Client: Which surface of the target does this antibody Fv cover?

Consultant: A loop and neighboring helices on chicken TBC1 domain family member 23 (TBC1D23). The structures and binding effects, however plausible, are computed rather than measured.

Client: Here is the target: QLPADLRAKVWKIALNVVGKGDSLASWDGCLDLPEQSIIHKDCQELIDRLSVPEDEKSVLLLDIESVITFYCKSRNVKYSSCLGWIHLLRPLVHLRLPRSDLYNCFYAIMNKYIPRDCFLKGRPFHLFRLLLQYHEPELCSFLDTKKMTPDSYALNWLGSLFSYYCSTEVTQAIWDGYLQQA

And the starting Fv, numbered sequentially along each chain: VH: EVQLVQSGAEVKKPGESLKISCKGSGYSFTSYWIGWVRQMPGKGLEWMGMIYPDNEFENYSPSFQGQVTISADKSITTAYLQWSSLKASDTAMYYCARLDYATYGWFDPWGQGTLVTVSS VL: DIVMTQTPLSSPVTLGQPASISCRSSQSLVHREGNTYLSWLQQRPGQPPRLLIYKISNRFSGVPDRFSGSGAGTDFTLKISRVEAEDVGVYYCMQATHFPLTFGGGTKVEIK

The predicted pose of the binder on its target:
Amino acid sequence: QLPADLRAKVWKIALNVVGKGDSLASWDGCLDLPEQSIIHKDCQELIDRLSVPEDEKSVLLLDIESVITFYCKSRNVKYSSCLGWIHLLRPLVHLRLPRSDLYNCFYAIMNKYIPRDCFLKGRPFHLFRLLLQYHEPELCSFLDTKKMTPDSYALNWLGSLFSYYCSTEVTQAIWDGYLQQA
Amino acid sequence: EVQLVQSGAEVKKPGESLKISCKGSGYSFTSYWIGWVRQMPGKGLEWMGMIYPDNEFENYSPSFQGQVTISADKSITTAYLQWSSLKASDTAMYYCARLDYATYGWFDPWGQGTLVTVSS
Amino acid sequence: DIVMTQTPLSSPVTLGQPASISCRSSQSLVHREGNTYLSWLQQRPGQPPRLLIYKISNRFSGVPDRFSGSGAGTDFTLKISRVEAEDVGVYYCMQATHFPLTFGGGTKVEIK
Repeated sequence: QLPADLRAKVWKIALNVVGKGDSLASWDGCLDLPEQSIIHKDCQELIDRLSVPEDEKSVLLLDIESVITFYCKSRNVKYSSCLGWIHLLRPLVHLRLPRSDLYNCFYAIMNKYIPRDCFLKGRPFHLFRLLLQYHEPELCSFLDTKKMTPDSYALNWLGSLFSYYCSTEVTQAIWDGYLQQA
Repeated sequence: EVQLVQSGAEVKKPGESLKISCKGSGYSFTSYWIGWVRQMPGKGLEWMGMIYPDNEFENYSPSFQGQVTISADKSITTAYLQWSSLKASDTAMYYCARLDYATYGWFDPWGQGTLVTVSS
Repeated sequence: DIVMTQTPLSSPVTLGQPASISCRSSQSLVHREGNTYLSWLQQRPGQPPRLLIYKISNRFSGVPDRFSGSGAGTDFTLKISRVEAEDVGVYYCMQATHFPLTFGGGTKVEIK
């Protein structure tokens, strides 16, 4: 478990972004995606849950919204609330990173640790359900009666690198170990 | 020692494709940007774009966006600059250079250059 | 795009005398996170460029102390205290604070 004041440095090293710099410098600064209001709403929700001074919230909101917007533009990806990106950003935001580091860490996590197939209904989630049915048939039946599909609960967990169901402190402890092993 | 070694000079005709290379050694290739700089005969330096090889994040100068493709193969520590269809105006010296953008904002080292000549 | 204007375009200098090269940017080069990413490069005849100065005034390893950089914001200066024969070449300023990265037009230093 890392001391909190060293966590930012260790994560940047583990994610190999120390030398990357301000990737957002090439961004046109425009928050003009068709889905921009959804991005804004999700970012506002994250900020509202943070214990930061009120005078810092508006700058942080702009930083987080900028990170998501530039990522979507640079990767040509459409944002959706169900992708779990807010949950990926939450542990990073608590590190009080500059915007450039926040983006670079987010990009590295998305590139290295979030399976591309996470966002598609398909074979990984189908196979997961079959294994669950073999080992825990009663739980599988219960999830079916609640109309919870494997892609709904596994996507939140795998797509958020275990953040979705955990507090920030627990998530950071998991990431402290997980990122250093990769 | 840290080195960038570029592929040799090229003589091409308009419309031909070309891919030139820049092989890095002596450092952690994936931890630094590799940038490409054009120098037209008798002229100054122009930044074309750069790539962060670890995650293939690319930035292009607007003047070169869509004109060239920058790529990297981290398994052989090599960056590439590629044209799908050369023009006579592409005749120039092309340099690769390593950039520690976050910390220092500078290019070091530079490759030796690749002279590309495009003529009919 | 940030325009980097260098003066003079040519600087013929007597051996042992000082040279001073000016670089002016069209916008402040102070990055939103505090650093100023202004560099000076030297290109000797027939050679690739090499780094001399980074972040305004820091000499790169192996660069003689006769080279010094100064400035702030939009105005920067490279000085060579005593020009030597090996200093012949073209000097460029370069900024990395803003995208795209841009270079000055160059200043040719030559011995008269």

Say the first trial puts N59Q into the heavy chain. Gain, loss, or no real change in binding?

Consultant: A predicted gain, so it joins the parent sequence. Both amides at this CDR-H2 position hydrogen-bond to target S26. Meanwhile, light-chain R32 loses its salt bridge to target D63, and light-chain E33 its bond to the target S100 backbone, so the contacts don't explain the improvement.

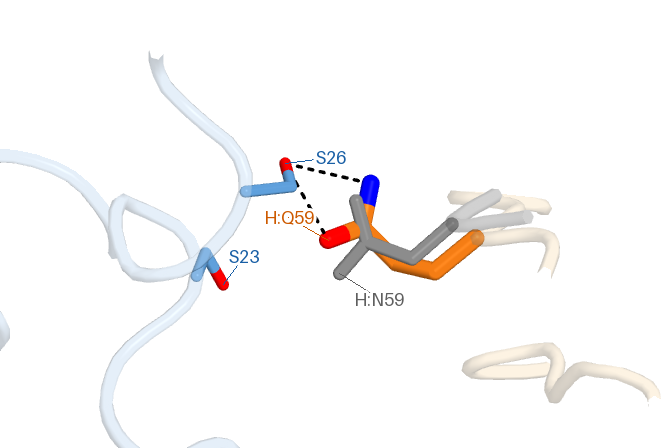
Heavy-chain N59Q, with the old side chain gray, the new one orange, and target S23 and S26 blue. The close-ups each come from a single predicted structure, whose polar contacts are dashed; the text follows the consensus of the predictions, so the two can differ.

Client: Is heavy-chain D54S a stronger binder than the parent sequence?

Consultant: No, it is predicted to be far weaker. D54 in CDR-H2 rests against target N16 and hydrogen-bonds to it. With serine, the model finds no reliable placement, perhaps because a short, neutral hydroxyl cannot replace the carboxylate.

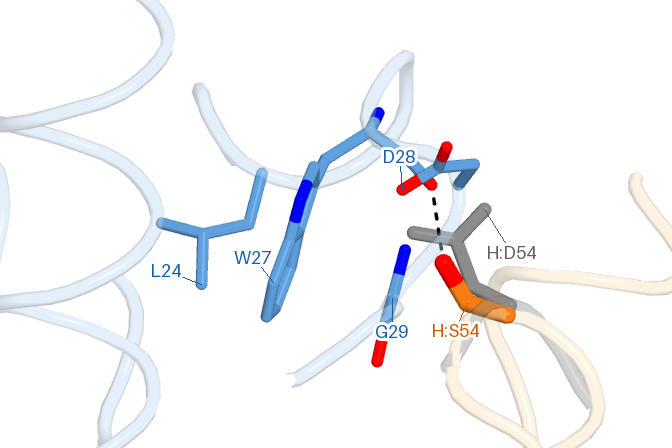
Heavy-chain D54S, with the old binder overlaid on the new pose near target L24, W27, D28 and G29.

Client: How would heavy-chain N55S change the interaction?

Consultant: It likely wouldn't, and N55 stays. Both residues lie against target Y107 and N111. A hydrogen bond to target K20 gives way to one from the binder's backbone to N111, apparently an even trade.

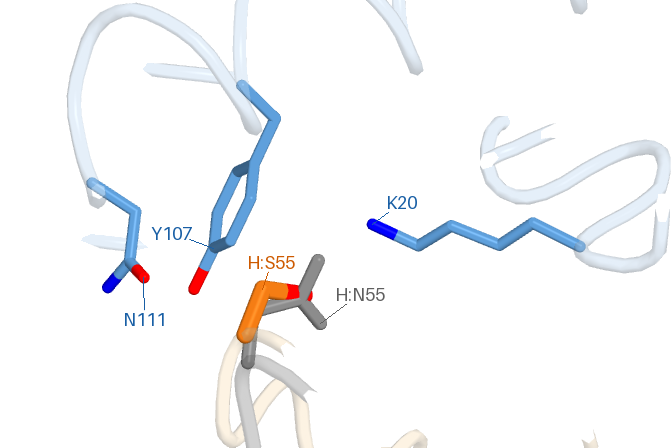
Heavy-chain N55S beside target K20, Y107 and N111.

Client: Suppose we make heavy-chain Y101W. Gain, loss, or neither?

Consultant: A large predicted loss. This CDR-H3 tyrosine lies along target loop residues K20, G21 and D22. Tryptophan leaves the pose uncertain; its larger ring may not fit there.

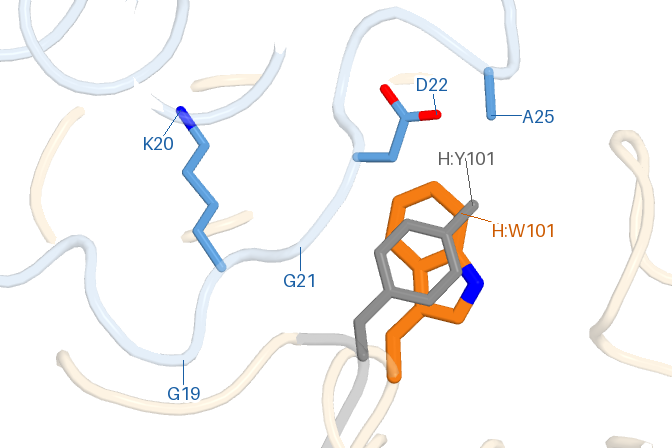
Heavy-chain Y101W beside target G19, K20, G21, D22 and A25.

Client: Does heavy-chain Q59G bind more strongly than the parent sequence?

Consultant: No, far more weakly, by prediction, and without a dependable pose. Glycine removes the side chain that bonds to target S26 and may also loosen the backbone.

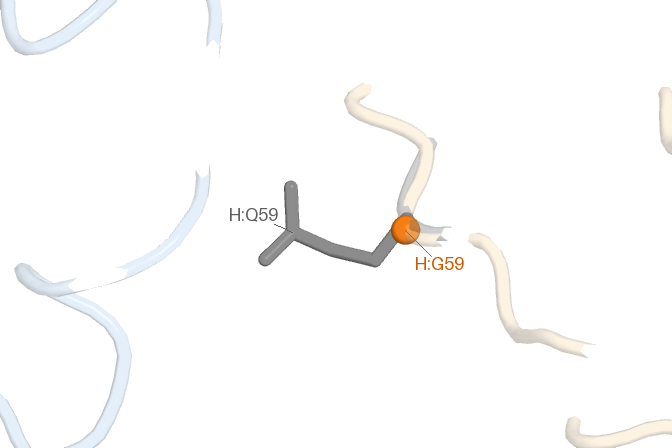
Heavy-chain Q59G, with the old binder overlaid on the new pose.

Client: What would light-chain E33D do to the interaction?

Consultant: It is expected to weaken it greatly. E33 in CDR-L1 hydrogen-bonds to target S100, whereas the variant has no convincing placement. Aspartate keeps the charge but is one carbon shorter, suggesting that reach matters.

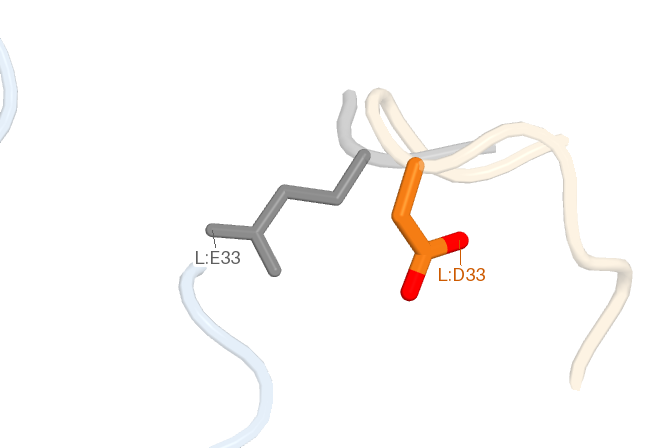
Light-chain E33D, with the old binder superimposed on the new pose.

Client: Say we engineer in heavy-chain N55E. Gain, loss, or no real change?

Consultant: A computed gain. Glutamate still sits against target Y107 and N111, and replaces the hydrogen bond to K20 with packing and a salt bridge, plausibly the source of the benefit. Light-chain R32 and E33 recover their lost bonds, and E33 now meets target P98. Heavy-chain D54 and F57 lose packing against target N16 and F70, respectively. The parent sequence now carries N55E/N59Q.

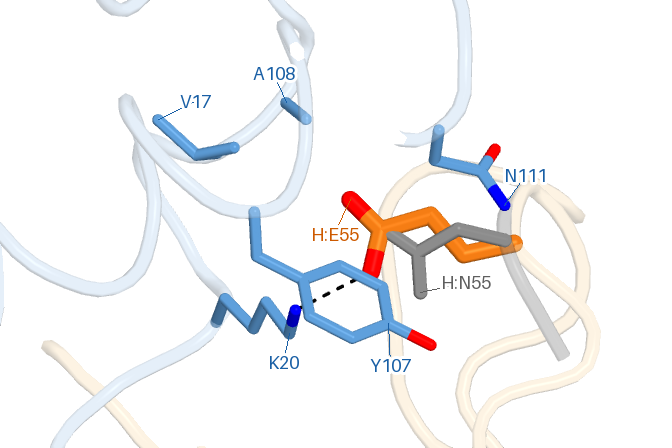
Heavy-chain N55E among target V17, K20, Y107, A108 and N111.

Client: Is heavy-chain Y52R/Q59N stronger than that parent sequence?

Consultant: No, far weaker in the model, with no trustworthy pose. Y52 in CDR-H2 bonds to the target N16 backbone and leans on K20, while Q59 here bonds to target S26 and the S23 backbone. Arginine might repel K20, and asparagine has less reach, but this trial cannot separate the mutations.

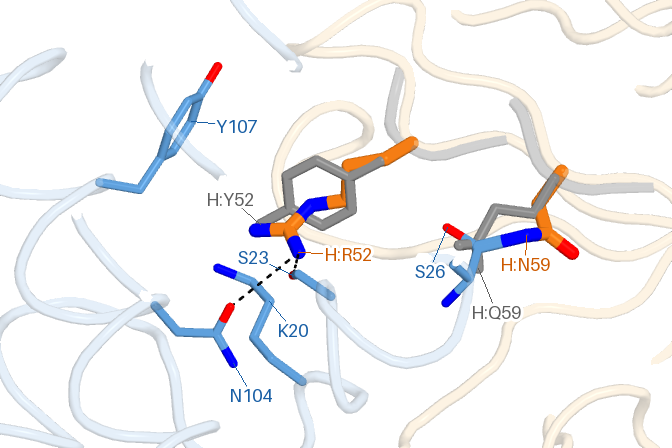
Heavy-chain Y52R/Q59N, with the old binder overlaid on the new pose near target K20, S23, S26, N104 and Y107.

Client: How would heavy-chain A102Y/light-chain F99E affect binding?

Consultant: The prediction is a sharp weakening, with the complex unresolved. A102 in CDR-H3 touches target G19, and their backbones hydrogen-bond. F99 in CDR-L3 covers target A25 and S26. Tyrosine could crowd the loop, glutamate could spoil the packing, or both.

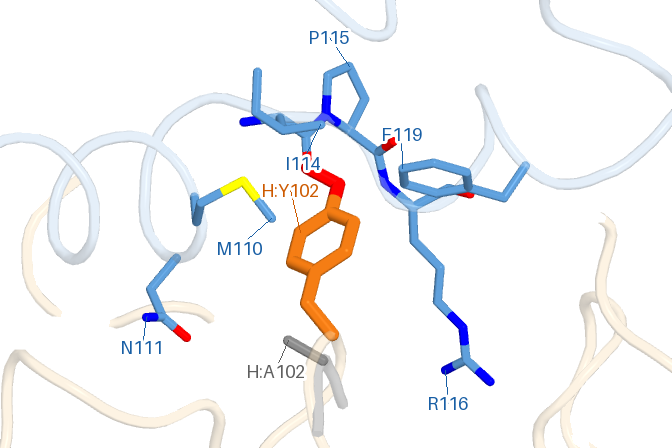
Heavy-chain A102Y, with the old binder overlaid on the new pose near target M110, N111, I114, P115, R116 and F119.

Client: Say we introduce heavy-chain E55M. Gain, loss, or little change?

Consultant: A large modelled loss, with no secure placement. Methionine cannot form the salt bridge to target K20. Since neutral asparagine and serine are tolerated, lost charge is probably only part of it: a long, nonpolar side chain may suit this spot poorly.

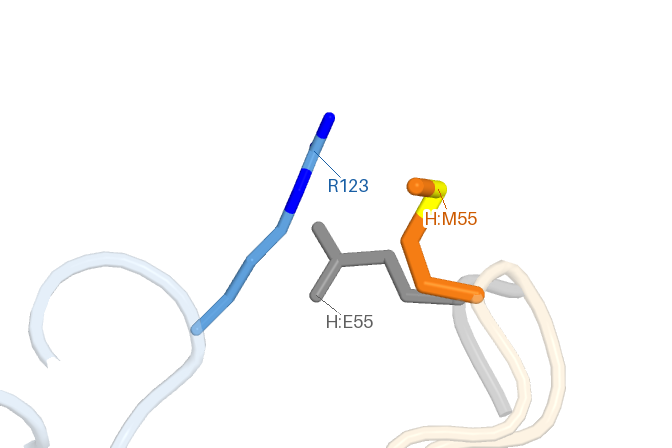
Heavy-chain E55M, with the old binder superimposed on the new pose near target R123.

Client: Is heavy-chain F57V/A102G a stronger binder than the parent sequence?

Consultant: Yes, it is predicted to be stronger, and both mutations carry forward. In CDR-H2, valine keeps the contact with target Y107 but gives up those with K20 and S23. Glycine keeps the backbone bond to target G19 without alanine's packing. Smaller residues may let the loops settle more comfortably, though the contacts show no clear cause and neither mutation can be credited alone.

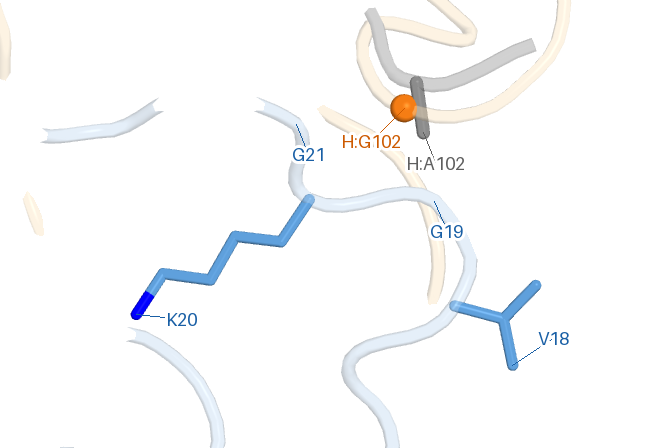
Heavy-chain A102G beside target V18, G19, K20 and G21.

Client: How would heavy-chain E55H/T103W change the interaction?

Consultant: It would weaken it severely, according to the model, which cannot place the Fv reliably. E55 pairs with target K20 and rests on Y107, while T103 in CDR-H3 only grazes target V18. Histidine forfeits the negative charge and tryptophan adds considerable bulk; either could be responsible.

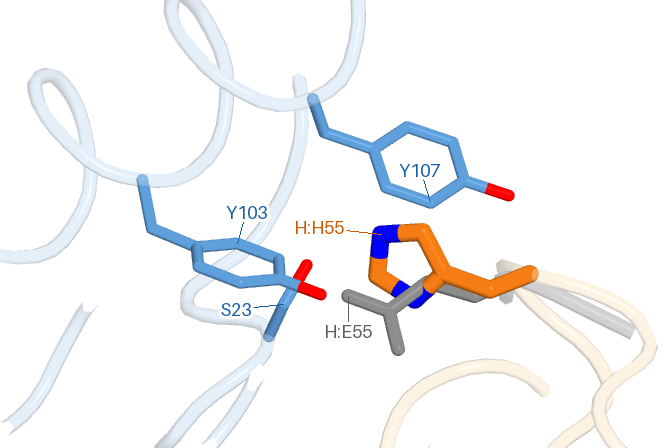
Heavy-chain E55H, with the old binder overlaid on the new pose near target S23, Y103 and Y107.

Client: And with heavy-chain Y101Q, is there a gain, a loss, or no real change?

Consultant: No real change is predicted, so Y101 stays. Glutamine preserves the backbone bond to target G19 and the packing against G21. Contact with K20 disappears, as does the bond from heavy-chain Q59 to target S26. The aromatic ring seems dispensable in this parent sequence.

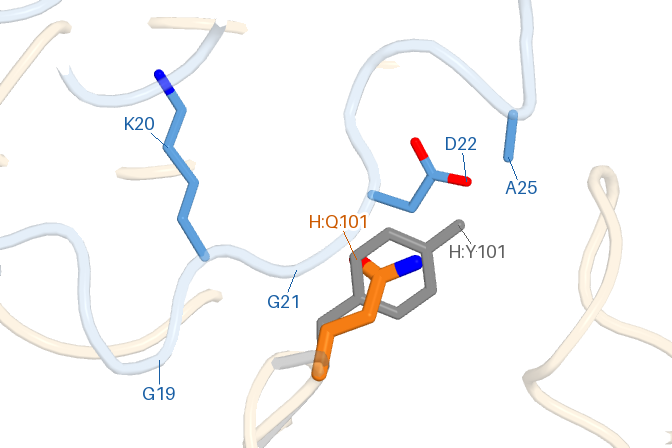
Heavy-chain Y101Q beside target G19, K20, G21, D22 and A25.

Client: Does heavy-chain Y52Q/D100Y bind better than the parent sequence?

Consultant: No, computed binding is far weaker and the pose is doubtful. Glutamine may not reproduce Y52's contacts with target N16 and K20. D100 in CDR-H3 merely brushes target G19, but a bulky replacement could reshape that binder loop. Their separate effects are unknown.

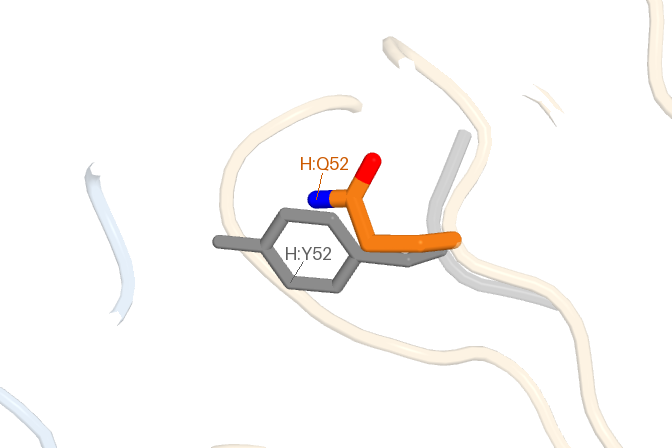
Heavy-chain Y52Q, with the old binder superimposed on the new pose.

Client: Which design ranks highest overall?

Consultant: Heavy-chain N55E/F57V/N59Q/A102G, with the light chain unchanged. It has a confidently modelled interface and is predicted to bind far better than the start.

Its sequence is: VH: EVQLVQSGAEVKKPGESLKISCKGSGYSFTSYWIGWVRQMPGKGLEWMGMIYPDEEVEQYSPSFQGQVTISADKSITTAYLQWSSLKASDTAMYYCARLDYGTYGWFDPWGQGTLVTVSS VL: DIVMTQTPLSSPVTLGQPASISCRSSQSLVHREGNTYLSWLQQRPGQPPRLLIYKISNRFSGVPDRFSGSGAGTDFTLKISRVEAEDVGVYYCMQATHFPLTFGGGTKVEIK

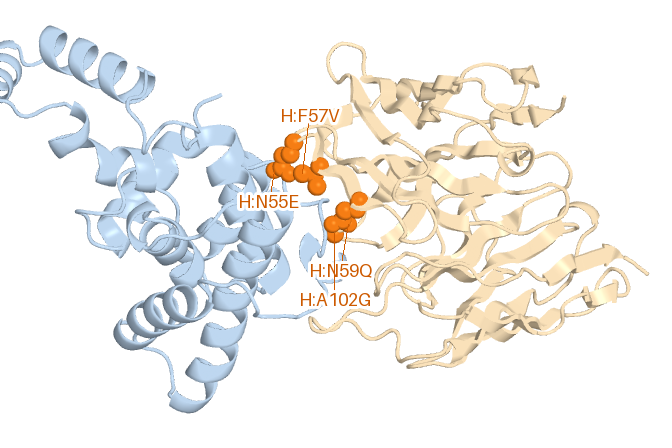
The final complex, with the target pale blue, the binder pale orange, and side chains that differ from the start as orange spheres.

Client: So what does this target want from a binder?

Consultant: The predictions favor a close hold on the target loop from N16 to D22. Heavy-chain W33, Y52, E55 and Y101 surround K20, with glutamate the best residue tried at 55. Heavy-chain T30, S31 and D54 hydrogen-bond to N16, and D54 also pairs with target K112. At heavy-chain 59, they favor glutamine reaching target S23 and S26. Valine at heavy-chain 57 and glycine at 102 do well together, while 101 accepts tyrosine or glutamine, both bonding through the backbone.

On the light chain, they favor the longer acid at 33, facing target S100. H31, R32 and F99 meet target D22, D63 and the A25–S26 patch, respectively, though no trial isolates them.

They argue against light-chain aspartate at 33 and, on the heavy chain, serine at 54, methionine at 55, glycine at 59 and tryptophan at 101. Replacing heavy-chain Y52 or light-chain F99, or adding large aromatics elsewhere in CDR-H3, also looks risky, but that evidence comes only from paired mutations.